Scientist: The target is the nucleotide exchange factor GrpE from Acidobacteriota: MSDAGEGLIDAESRIQERMEELERERSERSAGVLTDPEARRAVESLKLARKEFERQLSLTTHELRRRQLTEALAEVDRKLEEAMAKL

The starting nanobody, numbered sequentially, is: QVQLVESGGGLVQAGGSLRLSCAASGYTSSIDSMGWYRQAPGKERELVAGIILKYDITYYADSVKGRFTISRDNAKNTVYLQMNSLKPEDTAVYYCAASEDIADDSDYWGQGTQVTVSS

Modelled complex:
Amino acid sequence: MSDAGEGLIDAESRIQERMEELERERSERSAGVLTDPEARRAVESLKLARKEFERQLSLTTHELRRRQLTEALAEVDRKLEEAMAKL
Amino acid sequence: QVQLVESGGGLVQAGGSLRLSCAASGYTSSIDSMGWYRQAPGKERELVAGIILKYDITYYADSVKGRFTISRDNAKNTVYLQMNSLKPEDTAVYYCAASEDIADDSDYWGQGTQVTVSS
Repeated sequence: MSDAGEGLIDAESRIQERMEELERERSERSAGVLTDPEARRAVESLKLARKEFERQLSLTTHELRRRQLTEALAEVDRKLEEAMAKL
Repeated sequence: QVQLVESGGGLVQAGGSLRLSCAASGYTSSIDSMGWYRQAPGKERELVAGIILKYDITYYADSVKGRFTISRDNAKNTVYLQMNSLKPEDTAVYYCAASEDIADDSDYWGQGTQVTVSS
């Protein structure tokens, strides 16, 4: 954005972002599906990551790589539990 | 090809801190993970910390949890390892590693940077 440092431009940008957020929330409520759309997106992304890491773990025989994948899967599972608790 | 360059190693007293950097160059668009490994004399190389770039998921060896933090800048070609509360047992050569596809078993490794923690 402008480097002029003008607060009016920043304030209008914040107002526009807030209006877009409200419109998105209204659309999601009328669809009758989501209670927390950011948590739902996080859950879907984490499920995709878990599937990919499990696939990679089943294919590699490299011991250091297997340890890397095992630690990554444990962290994905923790994040999934947290995100699913918000649904 | 991908090239990795580590920096930030050195000598530090126990309880101190160091920050390692790893800059990646070359065909970096296919890198899906980066991490730090270390090897002390007479020991096998072990994982320290890693990050899955697409999902920004970080993970750590149990021995460094709570003391070390892996991070990256927004350009995603550089990762950092902030090492706090260093112990003599952390003395090792630290290697940056990157992988395009974990199933390929082909990894890119840096030259290593020495970290020495004196008591």

All structures and outcomes here are computed predictions, not assay measurements.

What does Y55F/I102P do in the binder's CDR2 and CDR3?

Colleague: It ranks about level with the start, which remains the current lead. Binder Tyr55 originally rests on target Ala49, and binder Ile102 on target Gln56. The mutant has no reliable placement, so its contacts are unknown.

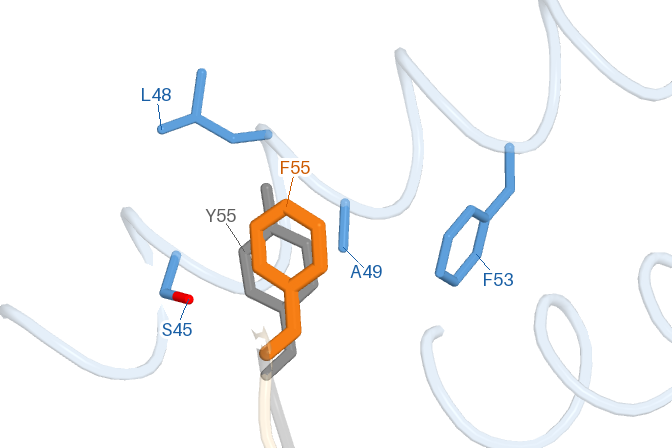
Y55F near target Ala49 and Phe53, with the old side chain gray, the new one orange and target residues blue. Only one of the repeated predictions is pictured each time, with dashes for its possible hydrogen bonds; only those that persist from model to model count as bonds in the text.

Scientist: And I57M, in CDR2?

Colleague: It scores below the current lead. Binder Ile57 lies against the target's hydrophobic Phe53 and Val76. A branched side chain may fit there better than flexible methionine, though the mutant's pose is uncertain.

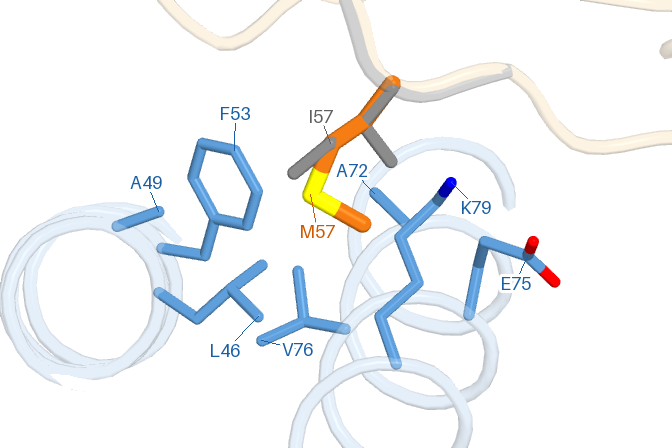
I57M laid onto the earlier design's pose, near target Phe53 and Val76.

Scientist: What about I52Y/S99D, in CDR2 and CDR3?

Colleague: That ranks far higher and becomes the current lead. Binder Ile52 touches only target Phe53, whereas tyrosine also reaches Gln68, Leu69 and Ala72 and hydrogen-bonds to Gln68. Binder Ser99 grazes target Arg65, whereas aspartate forms a salt bridge with it and a hydrogen bond to Gln68. The binder's Tyr37 bonds to that glutamine too. Fuller packing and polar pairing probably help, but neither substitution can be credited alone.

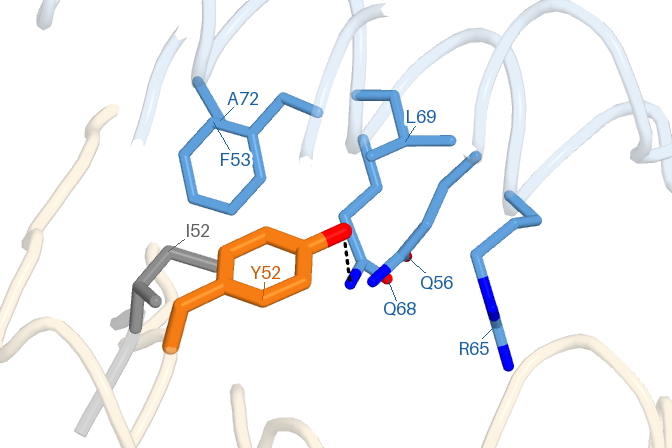
I52Y among target Phe53, Gln68, Leu69 and Ala72.

Scientist: How does I57P/Y59W fare in CDR2?

Colleague: It scores far below the current lead. It replaces the binder's hydrophobic Ile57 and its Tyr59, which covers target Gln68, Glu71 and Ala72 and hydrogen-bonds to Gln68. Proline might distort the backbone and tryptophan might crowd the helix, but no dependable pose supports either idea.

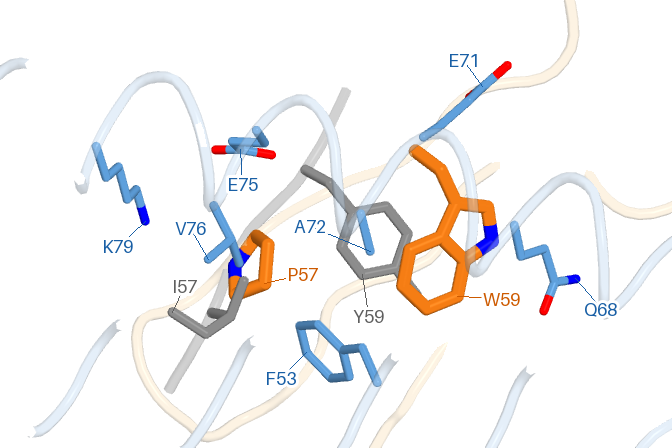
I57P/Y59W near target Phe53, Gln68, Glu71 and Val76.

Scientist: And Y55F with D105S in CDR3?

Colleague: The pair is computed to be strongly unfavorable. Binder Tyr55 contacts target Ala49, Glu52 and Phe53, while phenylalanine trades Phe53 for Leu48. Serine loses binder Asp105's contact with target His62. The binder's Tyr37, Tyr52 and Asp99 all lose their hydrogen bonds to target Gln68, suggesting a disturbance well beyond the substituted sites.

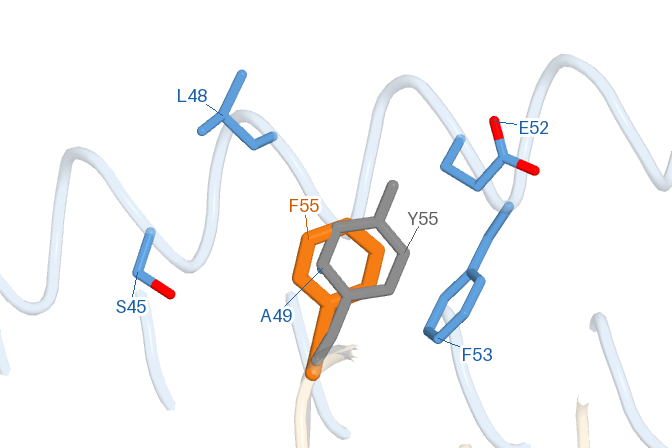
Y55F beside target Leu48, Ala49, Glu52 and Phe53.

Scientist: What happens with Y59L/D105T?

Colleague: It ranks far lower. Leucine keeps target Glu71 and Ala72 and adds Glu75, but leaves Gln68, while threonine only brushes target His62. Binder Ser33 and Tyr52 also stop hydrogen-bonding to target Gln68, so a looser fit around that glutamine may contribute.

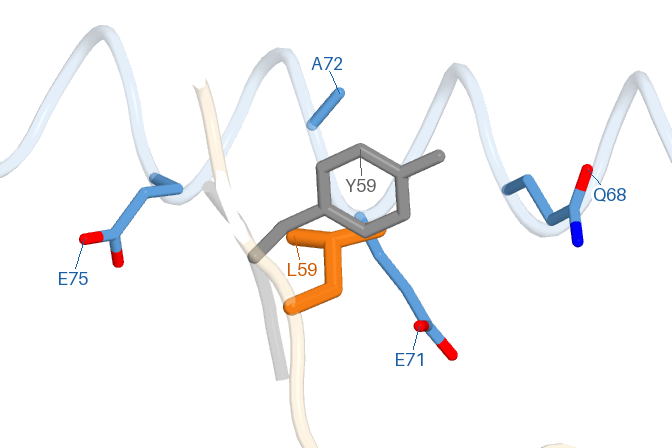
Y59L facing target Gln68, Glu71, Ala72 and Glu75.

Scientist: And Y59L/I102Q?

Colleague: This mutant scores below the current lead. Leucine again misses target Gln68, and binder Ser33 again loses its bond there. Binder Ile102 nestles against target Gln56, Leu59 and Arg65, but polar glutamine finds no lasting partner. Either loss could matter.

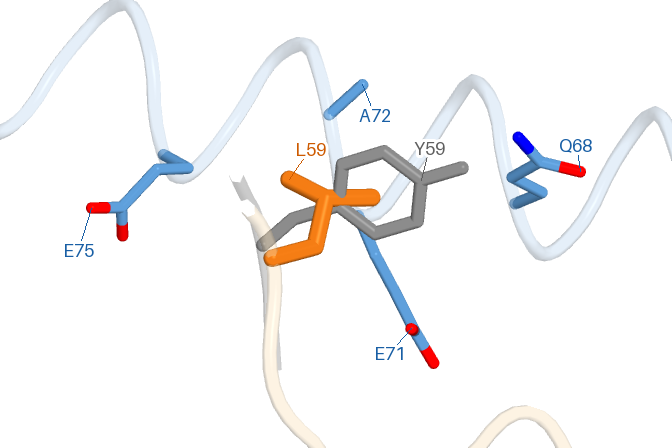
Y59L alongside target Gln68, Glu71, Ala72 and Glu75.

Scientist: What about Y59D with D107N in CDR3?

Colleague: It is computed to be unfavorable. Of the tyrosine's partners, aspartate retains only target Glu71, a fellow acid. Binder position 107 skims target His62 either way. Binder Asp105 gains a salt bridge to target Arg65, but binder Ser33 and Tyr52 lose their bonds to target Gln68. Reduced packing and those lost bonds plausibly outweigh the gain.

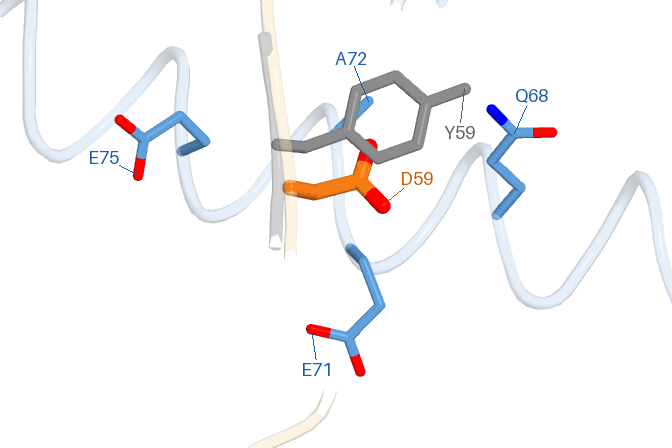
Y59D near target Gln68, Glu71, Ala72 and Glu75.

Scientist: How does I57W/Y59S compare?

Colleague: It ranks far lower and cannot be placed with confidence. Tryptophan may be too bulky for isoleucine's spot on target Phe53 and Val76, and serine too small to cover Gln68, Glu71 and Ala72.

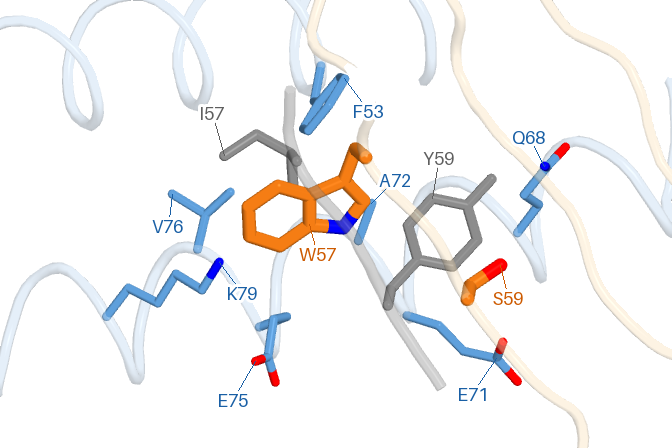
I57W/Y59S near target Phe53, Gln68, Ala72 and Val76.

Scientist: And A103G, in CDR3?

Colleague: That scores below the current lead. Alanine has no stable target contact, and glycine only grazes target Arg65, so local contacts explain little. Binder Tyr37 and Tyr52 lose their hydrogen bonds to target Gln68, perhaps because a more flexible loop shifts the fit.

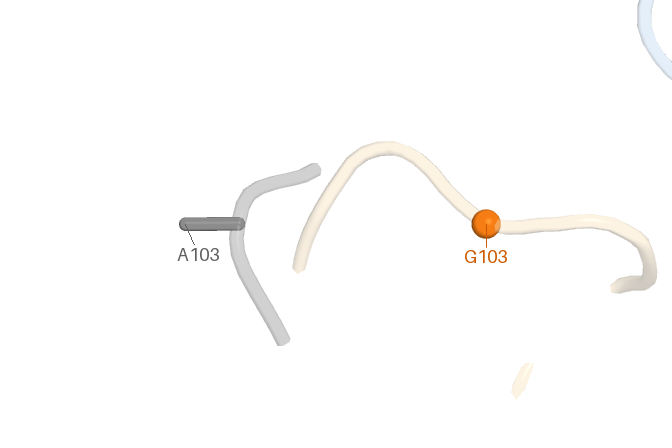
A103G with the old binder laid onto the new pose and no target residue close enough to draw.

Scientist: What does Y55I/I57V do?

Colleague: It is computed to be strongly unfavorable. Both original side chains lean on target Phe53, and both replacements are smaller. They may leave that hydrophobic patch poorly covered, although the pose is too uncertain to tell.

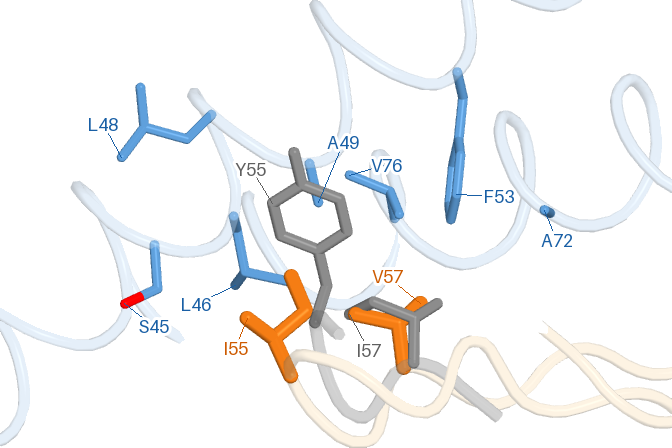
Y55I/I57V near target Ala49, Phe53 and Val76.

Scientist: And Y55W/T58K, both in CDR2?

Colleague: It ranks higher, and both substitutions enter the current lead. Tryptophan meets the same target Ala49, Glu52 and Phe53 as tyrosine, and lysine, like threonine, hardly reaches target Glu75. The contacts therefore don't explain the gain. A broader ring or a positive charge near the glutamate could contribute.

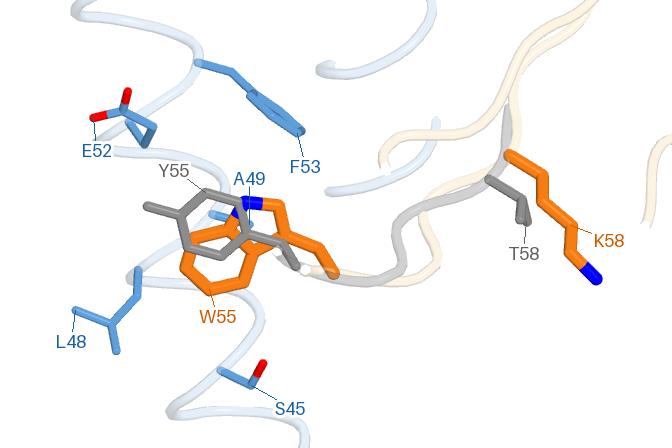
Y55W/T58K with target Leu48, Ala49, Glu52 and Phe53.

Scientist: How about I57Q/K58M?

Colleague: It scores far below the current lead. Binder Ile57 now contacts target Phe53, Ala72, Glu75 and Val76. Glutamine would bring a polar group to this largely nonpolar patch, and methionine removes the positive charge near target Glu75. Without a trustworthy pose, both explanations are tentative.

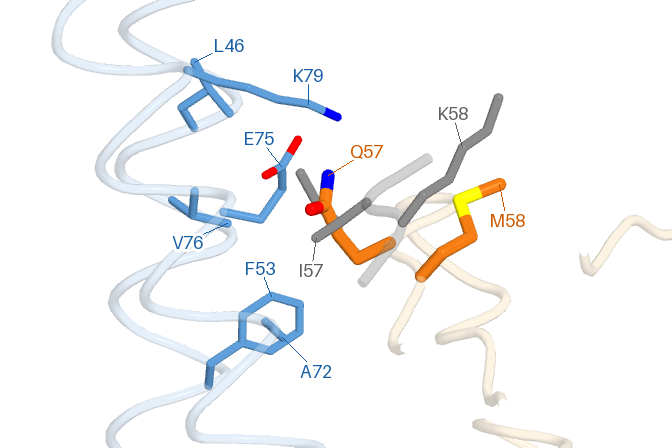
I57Q/K58M near target Phe53, Ala72, Glu75 and Val76.

Scientist: What about Y59M alone?

Colleague: It is computed to be favorable and joins the current lead. Methionine gives up tyrosine's hydrogen bond but still covers target Gln68, Glu71 and Ala72, whereas leucine and aspartate miss Gln68. Binder Leu47 gains packing against target Gln68, and binder Tyr52 against target Leu69, although binder Asp99 loses its bond to the glutamine. Fit seems to matter more here than the hydroxyl.

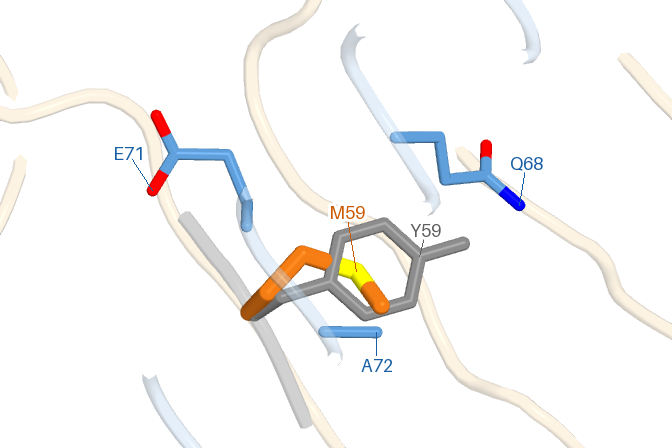
Y59M against target Gln68, Glu71 and Ala72.

Scientist: And M34V/D99Y, in CDR1 and CDR3?

Colleague: This mutant scores above the current lead and replaces it. Tyrosine surrenders aspartate's salt bridge but lies against both target Arg65 and Gln68. Valine just brushes that glutamine, where methionine has no steady contact. Binder Asp32 gains a salt bridge to target Arg65 as binder Asp107 loses one, and framework Tyr37 and Arg45 engage target Leu64. Added packing with the arginine still paired may explain the gain, but the substitutions' shares are unknown.

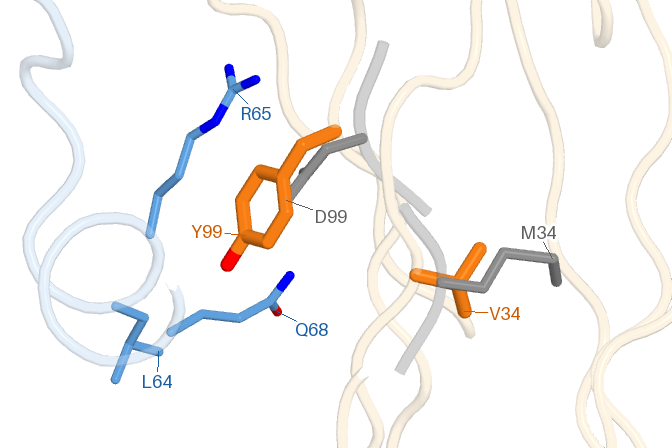
M34V/D99Y near target Leu64, Arg65 and Gln68.

Scientist: What does S33L do in CDR1?

Colleague: It ranks far lower. Serine's hydrogen bond to target Gln68 gives way to leucine packing against Gln68 and Leu69. Binder Tyr52 loses its hold on both and bonds to target Gln56 instead, suggesting that the larger side chain displaces it.

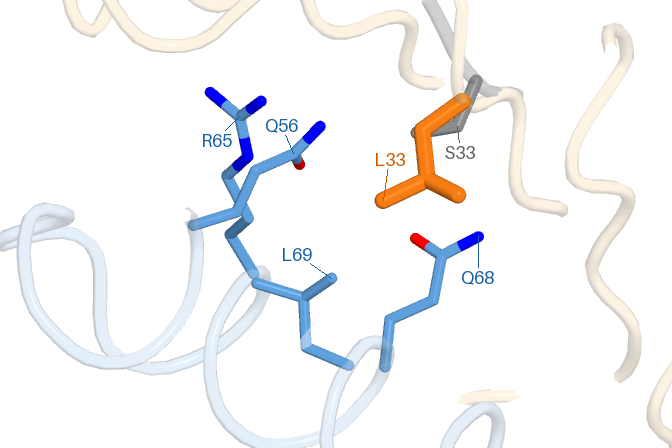
S33L among target Gln56, Arg65, Gln68 and Leu69.

Scientist: Which design ranks highest overall?

Colleague: The one carrying M34V/I52Y/Y55W/T58K/Y59M/S99Y, which scores far above the start and has a confidently predicted interface: QVQLVESGGGLVQAGGSLRLSCAASGYTSSIDSVGWYRQAPGKERELVAGIYLKWDIKMYADSVKGRFTISRDNAKNTVYLQMNSLKPEDTAVYYCAAYEDIADDSDYWGQGTQVTVSS

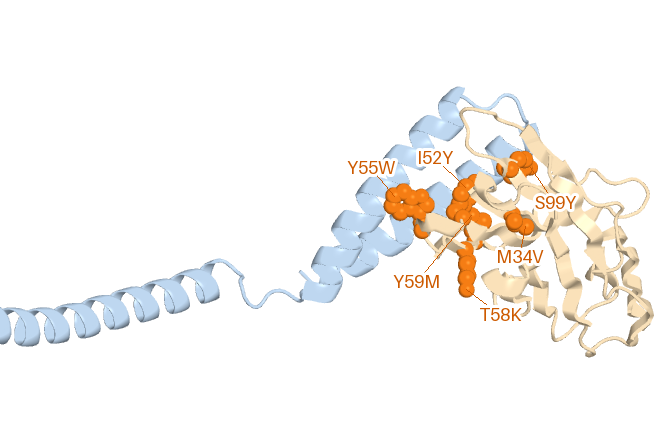
The final complex, with the target pale blue, the binder pale orange and side chains that differ from the start as orange spheres.

Scientist: What does this target want from a binder?

Colleague: The predictions favor surrounding target Gln68, with hydrogen bonds from the binder's small Ser33 and its Tyr37 and Tyr52, and packing from its Leu47 and Tyr99. At binder position 59 they favor flexible, nonpolar methionine, which ends up on target Glu71 and Ala72. The patch around target Phe53 appears to suit aromatics at binder positions 52 and 55 and isoleucine at 57. Target Arg65 pairs with the binder's acidic Asp32 and Asp105, while hydrophobic binder Ile102 covers target Gln56, Leu59 and Thr60.

The predictions disfavor leucine's bulk at binder position 33, glycine at 103 and every mutant that replaces Ile57. Mutants with leucine, aspartate, serine or tryptophan at 59, or without Asp105, also rank lower, though each carries a second substitution that may share the blame.